Scientist: The target is the molybdopterin synthase sulfur carrier subunit: MKLTIKYFASIREQLERDEETVEIDARELTVDALRSTLAARDARSADALRMDRPVRAAVNLEMVTGEFVVREDSEVAFFPPVTGG

The starting nanobody, numbered sequentially, is: EVQLVESGGRLVRTGGSLRLSCAASGLTSSFDVLSWFRQAPGKEREVVADINWSGSETWHADFVKGRFTISRDNAKNTVYLQMNSLKPEDTAVYYCARASLDKGLEADHWGQGTQVTVSS

Predicted complex (target, then binder):
């Protein structure tokens, strides 16, 4: 399955990227599973997306929990909590 | 134009409860996220809670979990912060703010703030 991943604020800065396309060898997975898969790729991703960090997620511009199931051609965004500028 | 007006801040005793209101107008997008921030004297503003457009998803900072609850009434375009078990360290000016999902959840509109004071 093909996904677009967007990263914002401190997550974007830590990964030094704002967007990527990934291909997952599954028809669907949860946001938590996706986050763990991305975190497993390298040390920078492991730190930026570590599961004890307060990371917010949205799928197709709708806020979701980690249990939300992501499907083909979805856009997934990861943010820190709302920042005050 | 987006306008946010907070109300309900007052002096309460430790252990007391208080509900803040944020009357919102000019919100036109389902990407809008409303939040409560607070700022104690000499400290940086910190996010307390947020809520999405429909009210279906909420988030609370760990330091207020179990004590504060964000909610909204879409018919009144009003967001609330129910504060229970208040402590002196909750003393701050509380601000309502708007951020957008498509702009990375950075707050870009603010109310004037409402003072909450928790006495010993």
């Amino acid at each position: 399955m093909k996904l677009t991943i967007k990263y914002f604020a401190s997550i974007r800065e830590q990964l030094e990227r704002d967007e990527e396309t990934v291909e997952i060898d599954a028809r669907e997975l949860t946001v938590d599973a996706l986050r763990s898969t991305l975190a497993a790729r390298d040390a920078r991703s492991a730190d930026a997306l570590r599961m004890d960090r307060p990371v917010r997620a949205a799928v197709n511009l709708e806020m979701v929990t980690g249990e939300f199931v992501v499907r083909e051609d979805s856009e997934v965004a990861f943010f820190p909590p709302v920042t005050g500028g | 134009e987006v306008q946010l007006v907070e109300s309900g801040g007052r002096l309460v005793r430790t252990g007391g409860s208080l509900r803040l209101s944020c009357a919102a107008s000019g919100l036109t997008s389902s990407f809008d996220v409303l939040s409560w921030f607070r700022q104690a004297p000499g400290k940086e503003r910190e996010v307390v809670a947020d809520i999405n457009w429909s009210g279906s998803e909420t988030w609370h900072a760990d330091f207020v979990k179990g004590r504060f609850t964000i909610s909204r009434d879409n018919a009144k375009n009003t967001v609330y912060l129910q504060m229970n078990s208040l402590k002196p360290e909750d003393t701050a000016v509380y601000y309502c703010a708007r951020a957008s999902l498509d702009k990375g959840l950075e707050a870009d509109h603010w109310g004037q703030g409402t003072q909450v004071t928790v006495s010993s």

Colleague: All structures and binding effects here come from computational prediction, not from laboratory measurement.

Scientist: Take F31Y+V33I, in CDR1. Phe31 rests against target Leu61, and Val33 grazes target Val82. What is the predicted effect on binding?

Colleague: Negligible. The candidate has no reliable pose to explain why, and the starting design remains the incumbent.

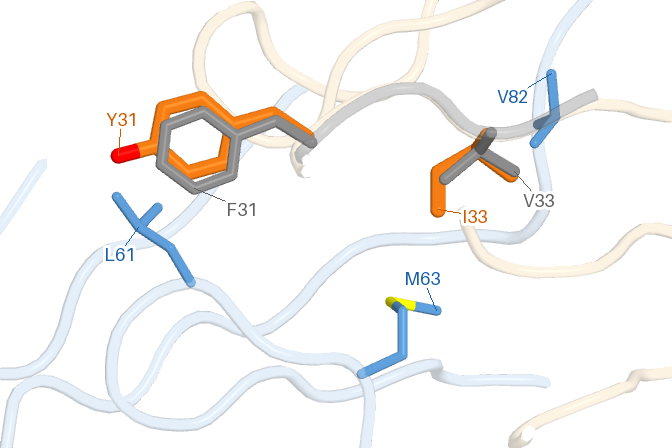
F31Y+V33I near target Leu61, Met63 and Val82, with old side chains gray, new ones orange and target residues blue. In every panel, a dashed line is a polar contact in that particular model; the text follows the consensus of the predictions, so the two can differ.

Scientist: Trp59 lies against target Arg56 and Pro81, while Asp102 brushes target Leu61. Would W59I+D102F hold the target more firmly?

Colleague: No, less firmly, by prediction. The pose is uncertain, but isoleucine may cover arginine and proline less well than a broad tryptophan ring.

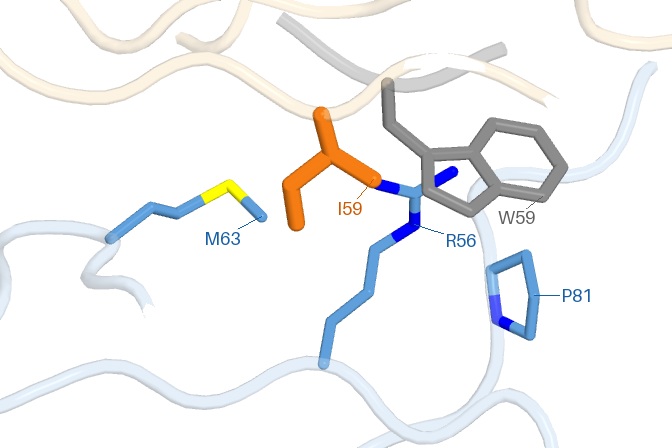
W59I beside target Arg56, Met63 and Pro81.

Scientist: Leu105 contacts target Phe79 and Val82 and shares a backbone hydrogen bond with target Thr83, which our Glu106 just reaches. Does L105G+E106K lose affinity?

Colleague: Yes, predicted affinity falls. No dependable pose emerges, though glycine removes a hydrophobic side chain and could loosen CDR3.

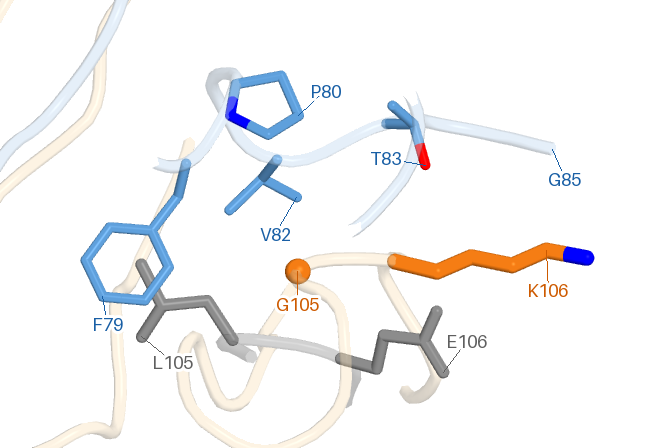
L105G+E106K with target Phe79, Val82 and Thr83.

Scientist: F31S+E57V replaces Phe31, on target Leu61, and CDR2's Glu57, on target Met63. How would you sum up the effect?

Colleague: A large predicted improvement, making this the incumbent. Ser31 only skims Leu61, but Val57 meets target Met63 and Val64. Our Val33, Ser35 and Leu101 gain contacts with target Met63, Val82 and Ala58, respectively. Valine plausibly suits this nonpolar patch better than a carboxylate, although either replacement could contribute.

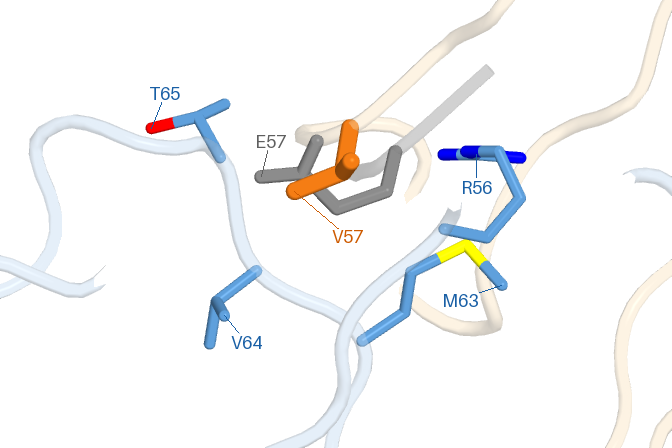
E57V beside target Met63, Val64 and Thr65.

Scientist: Leu105 now touches target Arg56, Met63, Phe79 and Val82. Ser31 skims target Leu61, and Gly104 grazes target Phe8 and Phe79. Would S31Y+G104Y+L105Y grip more firmly?

Colleague: No, far less firmly in the model. Tyr31 meets Leu61, but Tyr104 finds no stable partner. Tyr105 keeps only Phe79 and Val82 and loses the backbone bond to target Thr83. Target Val82 also trades our Ser35 and Asp50 for Ala99. The added rings may shift CDR3.

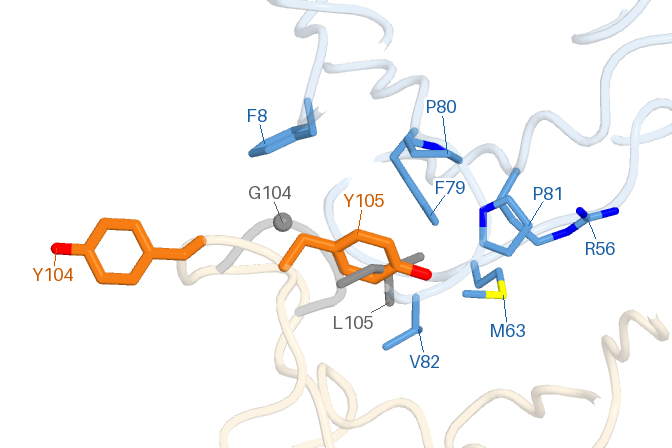
G104Y+L105Y among target Phe8, Arg56, Met63, Phe79 and Val82.

Scientist: T58S+L105F changes that same leucine, plus Thr58, which hardly reaches target Arg56. Do we lose affinity?

Colleague: Yes, computed affinity falls sharply. Ser58 stays marginal. Phe105 contacts target Met63, Phe79, Pro81 and Val82, but loses Arg56 and the Thr83 bond, while our Asp50 and Leu101 lose some packing. A ring may fit here only by displacing the backbone.

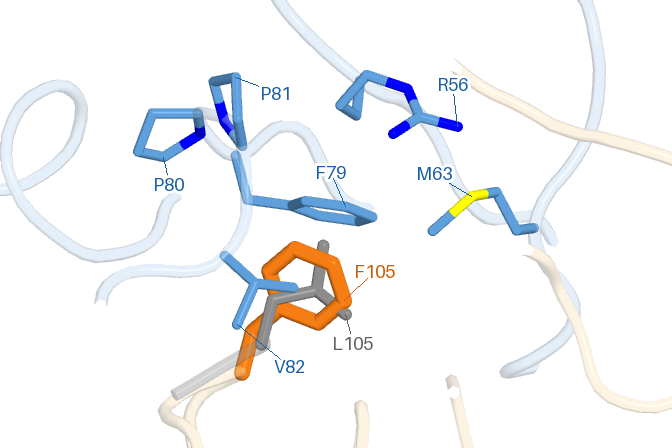
L105F near target Met63, Phe79, Pro81 and Val82.

Scientist: Ser30 lightly touches target Leu61, and Glu106 sits against target Gly85. What is the short verdict on S30R+E106I?

Colleague: Improvement, as predicted binding goes, and both replacements carry forward. Arg30 forms a salt bridge with target Glu62, while Ile106 skims the target's tail from Thr83 to Gly85. The new charge pair may help, as may removing an acid near the target's C terminus.

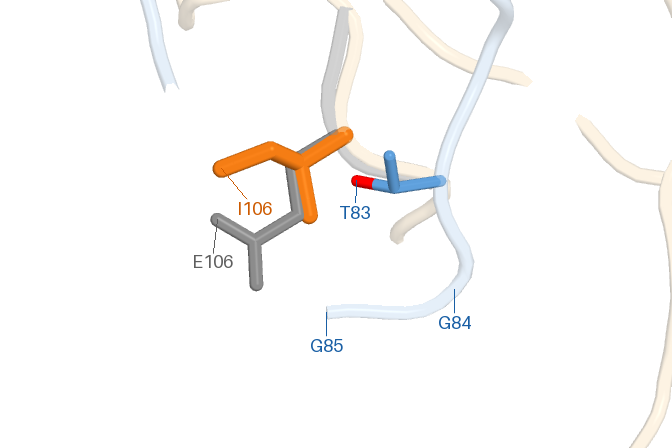
E106I alongside target Thr83, Gly84 and Gly85.

Scientist: Ser31 grazes target Leu61, Val33 meets target Met63, and Val57 spans target Met63, Val64 and Thr65. Would S31F+V33I+V57E bind more tightly?

Colleague: No, the prediction is much weaker binding. Phe31 regains Leu61, Ile33 scarcely reaches Met63, and Glu57 loses Thr65. Our Arg30 and Leu105 also shed some packing. This undoes the earlier pair and again suggests that the patch disfavors glutamate, without isolating that replacement.

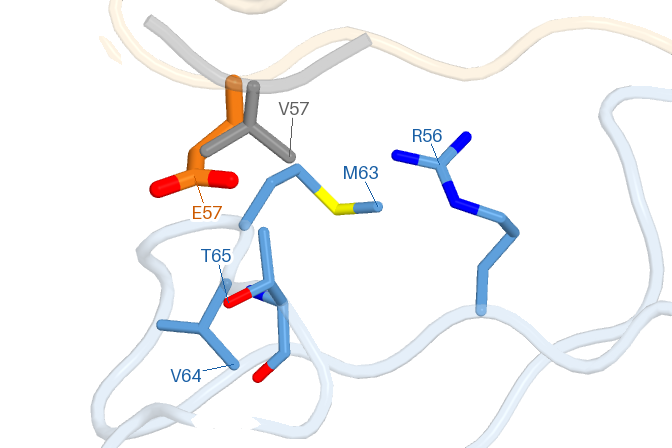
V57E facing target Met63, Val64 and Thr65.

Scientist: Our Asp32, Leu34 and Ser100 make no consistent contact with the target. If we make D32Y+L34I+S100R, does affinity drop?

Colleague: No, predicted affinity rises, and this becomes the incumbent. The new residues make no consistent contact either. Ser31 gains a hydrogen bond to the backbone of target Leu61, while Arg30 loses its salt bridge and Leu101 loses target Phe79. The contacts don't readily explain the gain; altered loop shape is one possibility.

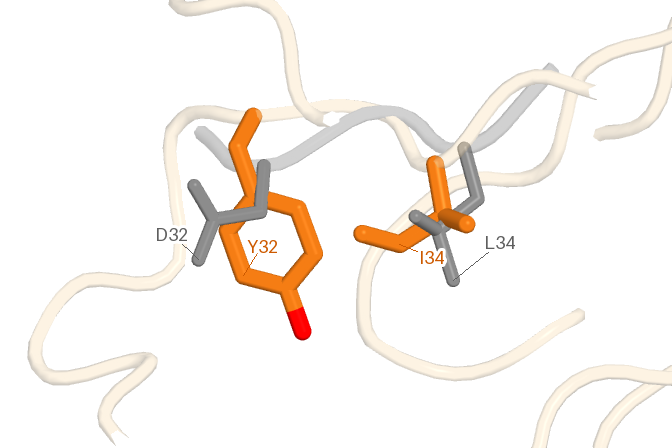
D32Y+L34I, with no target residue near enough to draw.

Scientist: D102E+L105Q replaces Asp102, at the fringe of target Phe8 and Leu61, and Leu105, amid target Arg56, Met63, Phe79 and Val82. Briefly, what happens to binding?

Colleague: A steep predicted decline. Glu102 settles against Leu61, which our Leu101 loses. Gln105 keeps the backbone bond to target Thr83 and adds a hydrogen bond to the backbone of target Pro80, yet gives up Arg56 and Met63. An extra polar bond may not repay the lost leucine packing.

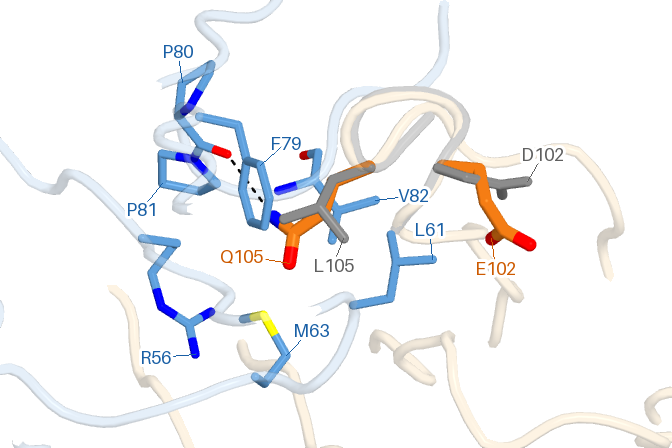
D102E+L105Q with target Leu61, Phe79, Pro80 and Val82.

Scientist: Ser31 and Trp53 hydrogen-bond to target Leu61 and Glu62, respectively, and Val33 leans on target Met63. Would S31P+V33I+W53S hold on more firmly?

Colleague: No, it is expected to hold less firmly. Ile33 adds target Val82, but Pro31 touches Leu61 without the bond, Ser53 has no steady partner, and Leu105 leaves target Arg56. Proline cannot donate a hydrogen bond, and serine is probably too short to stand in for tryptophan.

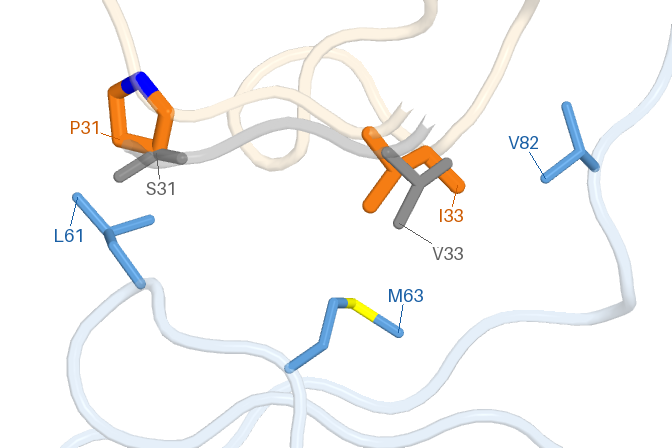
S31P+V33I near target Leu61, Met63 and Val82.

Scientist: W53K+A107L changes that tryptophan along with Ala107, whose backbone pairs with target Thr83. Does it cost affinity?

Colleague: Yes, a great deal in the prediction. Lys53 forms no lasting contact, despite the acidic target Glu62. Leu107 and our Val47 meet target Val82, but both backbone bonds to Thr83 vanish. The bulkier residue at 107 may push CDR3 out of alignment with the tail.

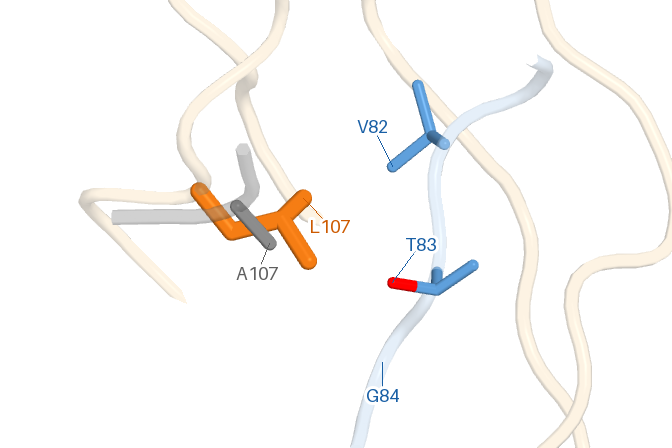
A107L beside target Val82, Thr83 and Gly84.

Scientist: Asp50 makes a salt bridge with target Arg56 and touches target Val82, Asn52 rests on target Met63, and Ser31 bonds to target Leu61. Your summary of S31M+D50Y+N52V?

Colleague: A large computed decline. The new contacts cannot be placed reliably, but tyrosine removes the charge that pairs with Arg56 and may crowd the site.

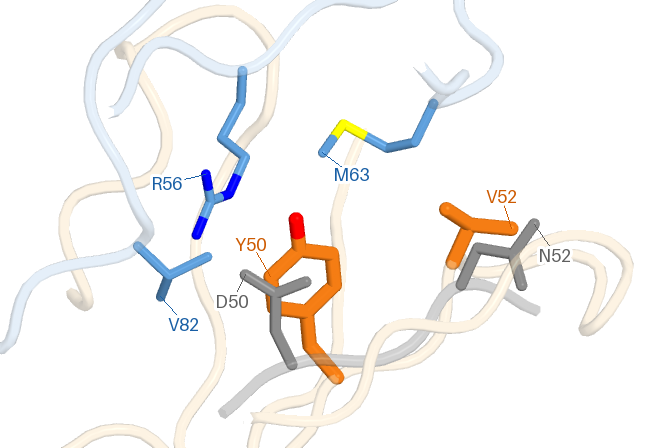
D50Y+N52V with target Arg56, Met63 and Val82.

Scientist: D50N+A99L+G104N also replaces that aspartate. Ala99 brushes target Val82, and Gly104 brushes target Phe8 and Phe79. Would the hold be firmer?

Colleague: No, it is predicted to be far weaker, with no trustworthy pose. Asparagine is close to aspartate in size but cannot make the salt bridge. Enlarging two small CDR3 residues could also cause crowding, so the blame cannot be assigned.

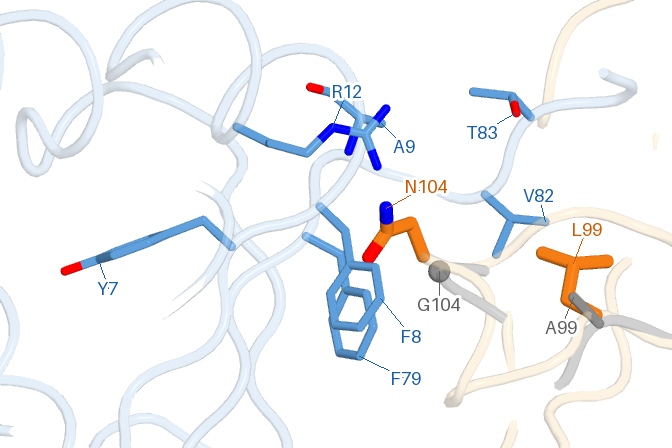
A99L+G104N laid onto the incumbent's pose, near target Phe8, Phe79 and Val82.

Scientist: Consider S31D+V33E+L105Y. Ser31 bonds to target Leu61, Val33 contacts target Met63, and Leu105 bridges target Arg56, Met63, Phe79 and Val82. Do we lose affinity?

Colleague: Yes, modelled affinity drops steeply. Glu33 gains a salt bridge to Arg56 but swaps Met63 for Val82. Asp31 loses the hydrogen bond, and Tyr105 contacts only target Phe8 and Phe79, without its backbone bond. The new charge pair apparently cannot offset those losses.

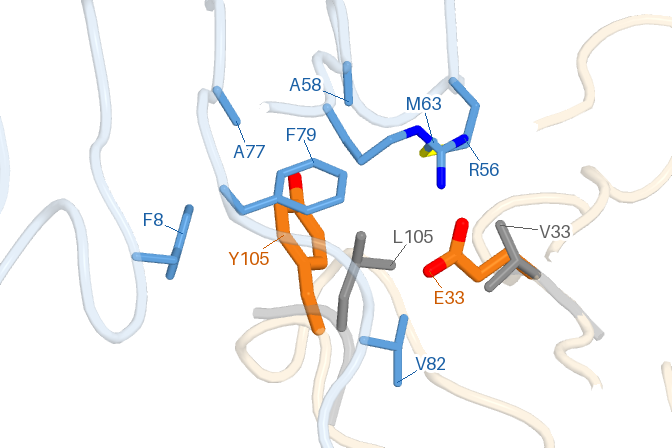
V33E+L105Y among target Phe8, Arg56, Met63, Phe79 and Val82.

Scientist: Asn52 lies against target Met63, and Asp102 just reaches target Phe8 and Leu61. In brief, what does N52I+D102S do?

Colleague: It greatly weakens predicted binding. Ile52 keeps Met63, but our Val33 loses it, and Ser102 only grazes Phe8. Branched isoleucine might disturb the fit around the methionine, though such modest changes don't fully explain the drop.

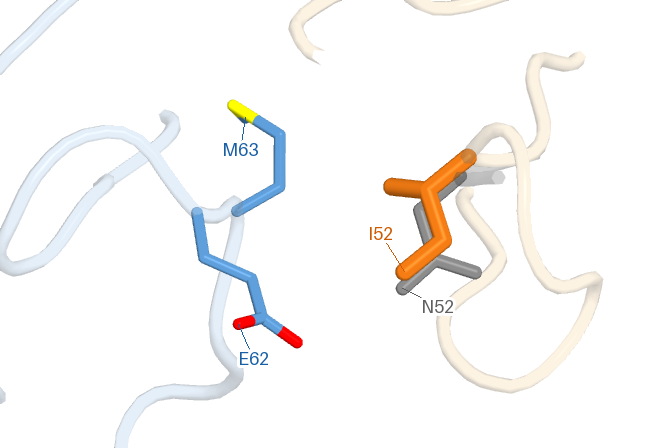
N52I beside target Glu62 and Met63.

Scientist: Ser35 makes slight contact with target Val82, as Ile106 does with target Thr83 through Gly85. Would S35V+I106Y grip more firmly?

Colleague: No, less firmly according to the model. Val35 packs against Val82, and Tyr106 covers target Gly84 and hydrogen-bonds to the Gly85 backbone. However, our Phe37 loses Gly84, and Asn52 loses target Met63. The new contacts may displace more useful ones.

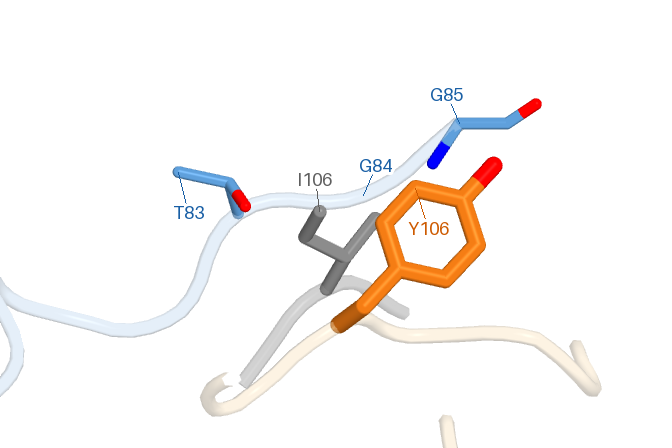
I106Y alongside target Thr83, Gly84 and Gly85.

Scientist: S35D+L101Y+I106L changes those same lightly engaged residues, plus Leu101, which nestles among target Ala58, Leu61, Glu62 and Met63. Does affinity fall?

Colleague: Yes, predicted affinity falls a long way, and the pose is unresolved. Tyrosine may be too large for leucine's site, and aspartate would put a charge beside nonpolar target Val82.

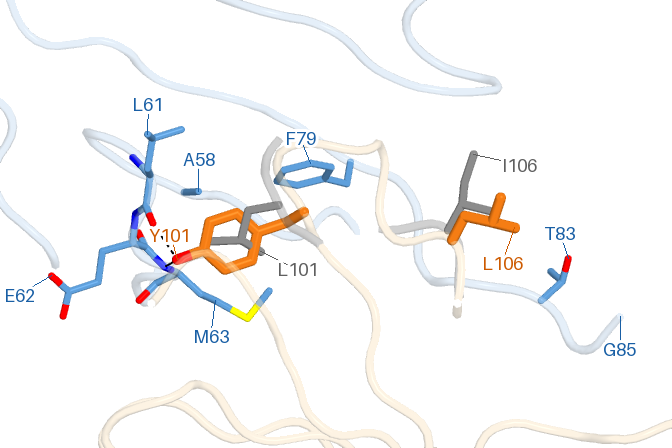
L101Y+I106L with target Ala58, Leu61, Met63 and Thr83.

Scientist: Which design comes out best overall?

Colleague: The incumbent, carrying S30R+F31S+D32Y+L34I+E57V+S100R+E106I. It has a confidently modelled interface and is predicted to bind far better than the starting design: EVQLVESGGRLVRTGGSLRLSCAASGLTSRSYVISWFRQAPGKEREVVADINWSGSVTWHADFVKGRFTISRDNAKNTVYLQMNSLKPEDTAVYYCARARLDKGLIADHWGQGTQVTVSS

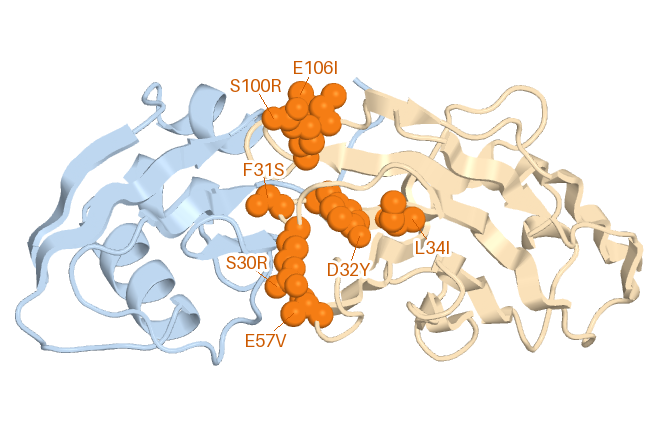
The whole final complex, with the target pale blue, the binder pale orange and side chains that differ from the start as orange spheres.

Scientist: What does this target want from a binder?

Colleague: The predictions favor moderately sized aliphatic side chains around target Met63: Val33, Val57, Leu101 and Leu105, the last also reaching target Phe79 and Val82. Asn52 contacts the methionine too, so the surroundings need not be entirely nonpolar.

They also favor holding the target's tail through backbone hydrogen bonds from Leu105 and small Ala107 to target Thr83, with framework aromatics Phe37 and Trp110 against target Gly84. Target Arg56 is met by acidic Asp50 and aromatic Trp59. Hydrogen bond donors Ser31 and Trp53 suit target Leu61 and Glu62, whereas the Arg30 salt bridge appears dispensable.

The predictions disfavor candidates with rings, glycine or glutamine at binder position 105, extra bulk at 99, 101, 104 or 107, acids at 33, 35 or 57, or no charge at 50. These replacements all come in combinations, so each lesson is an inference. Across them, a new hydrogen bond or salt bridge tends not to improve predicted binding when it comes at the cost of packing around target Met63 or backbone pairing with target Thr83.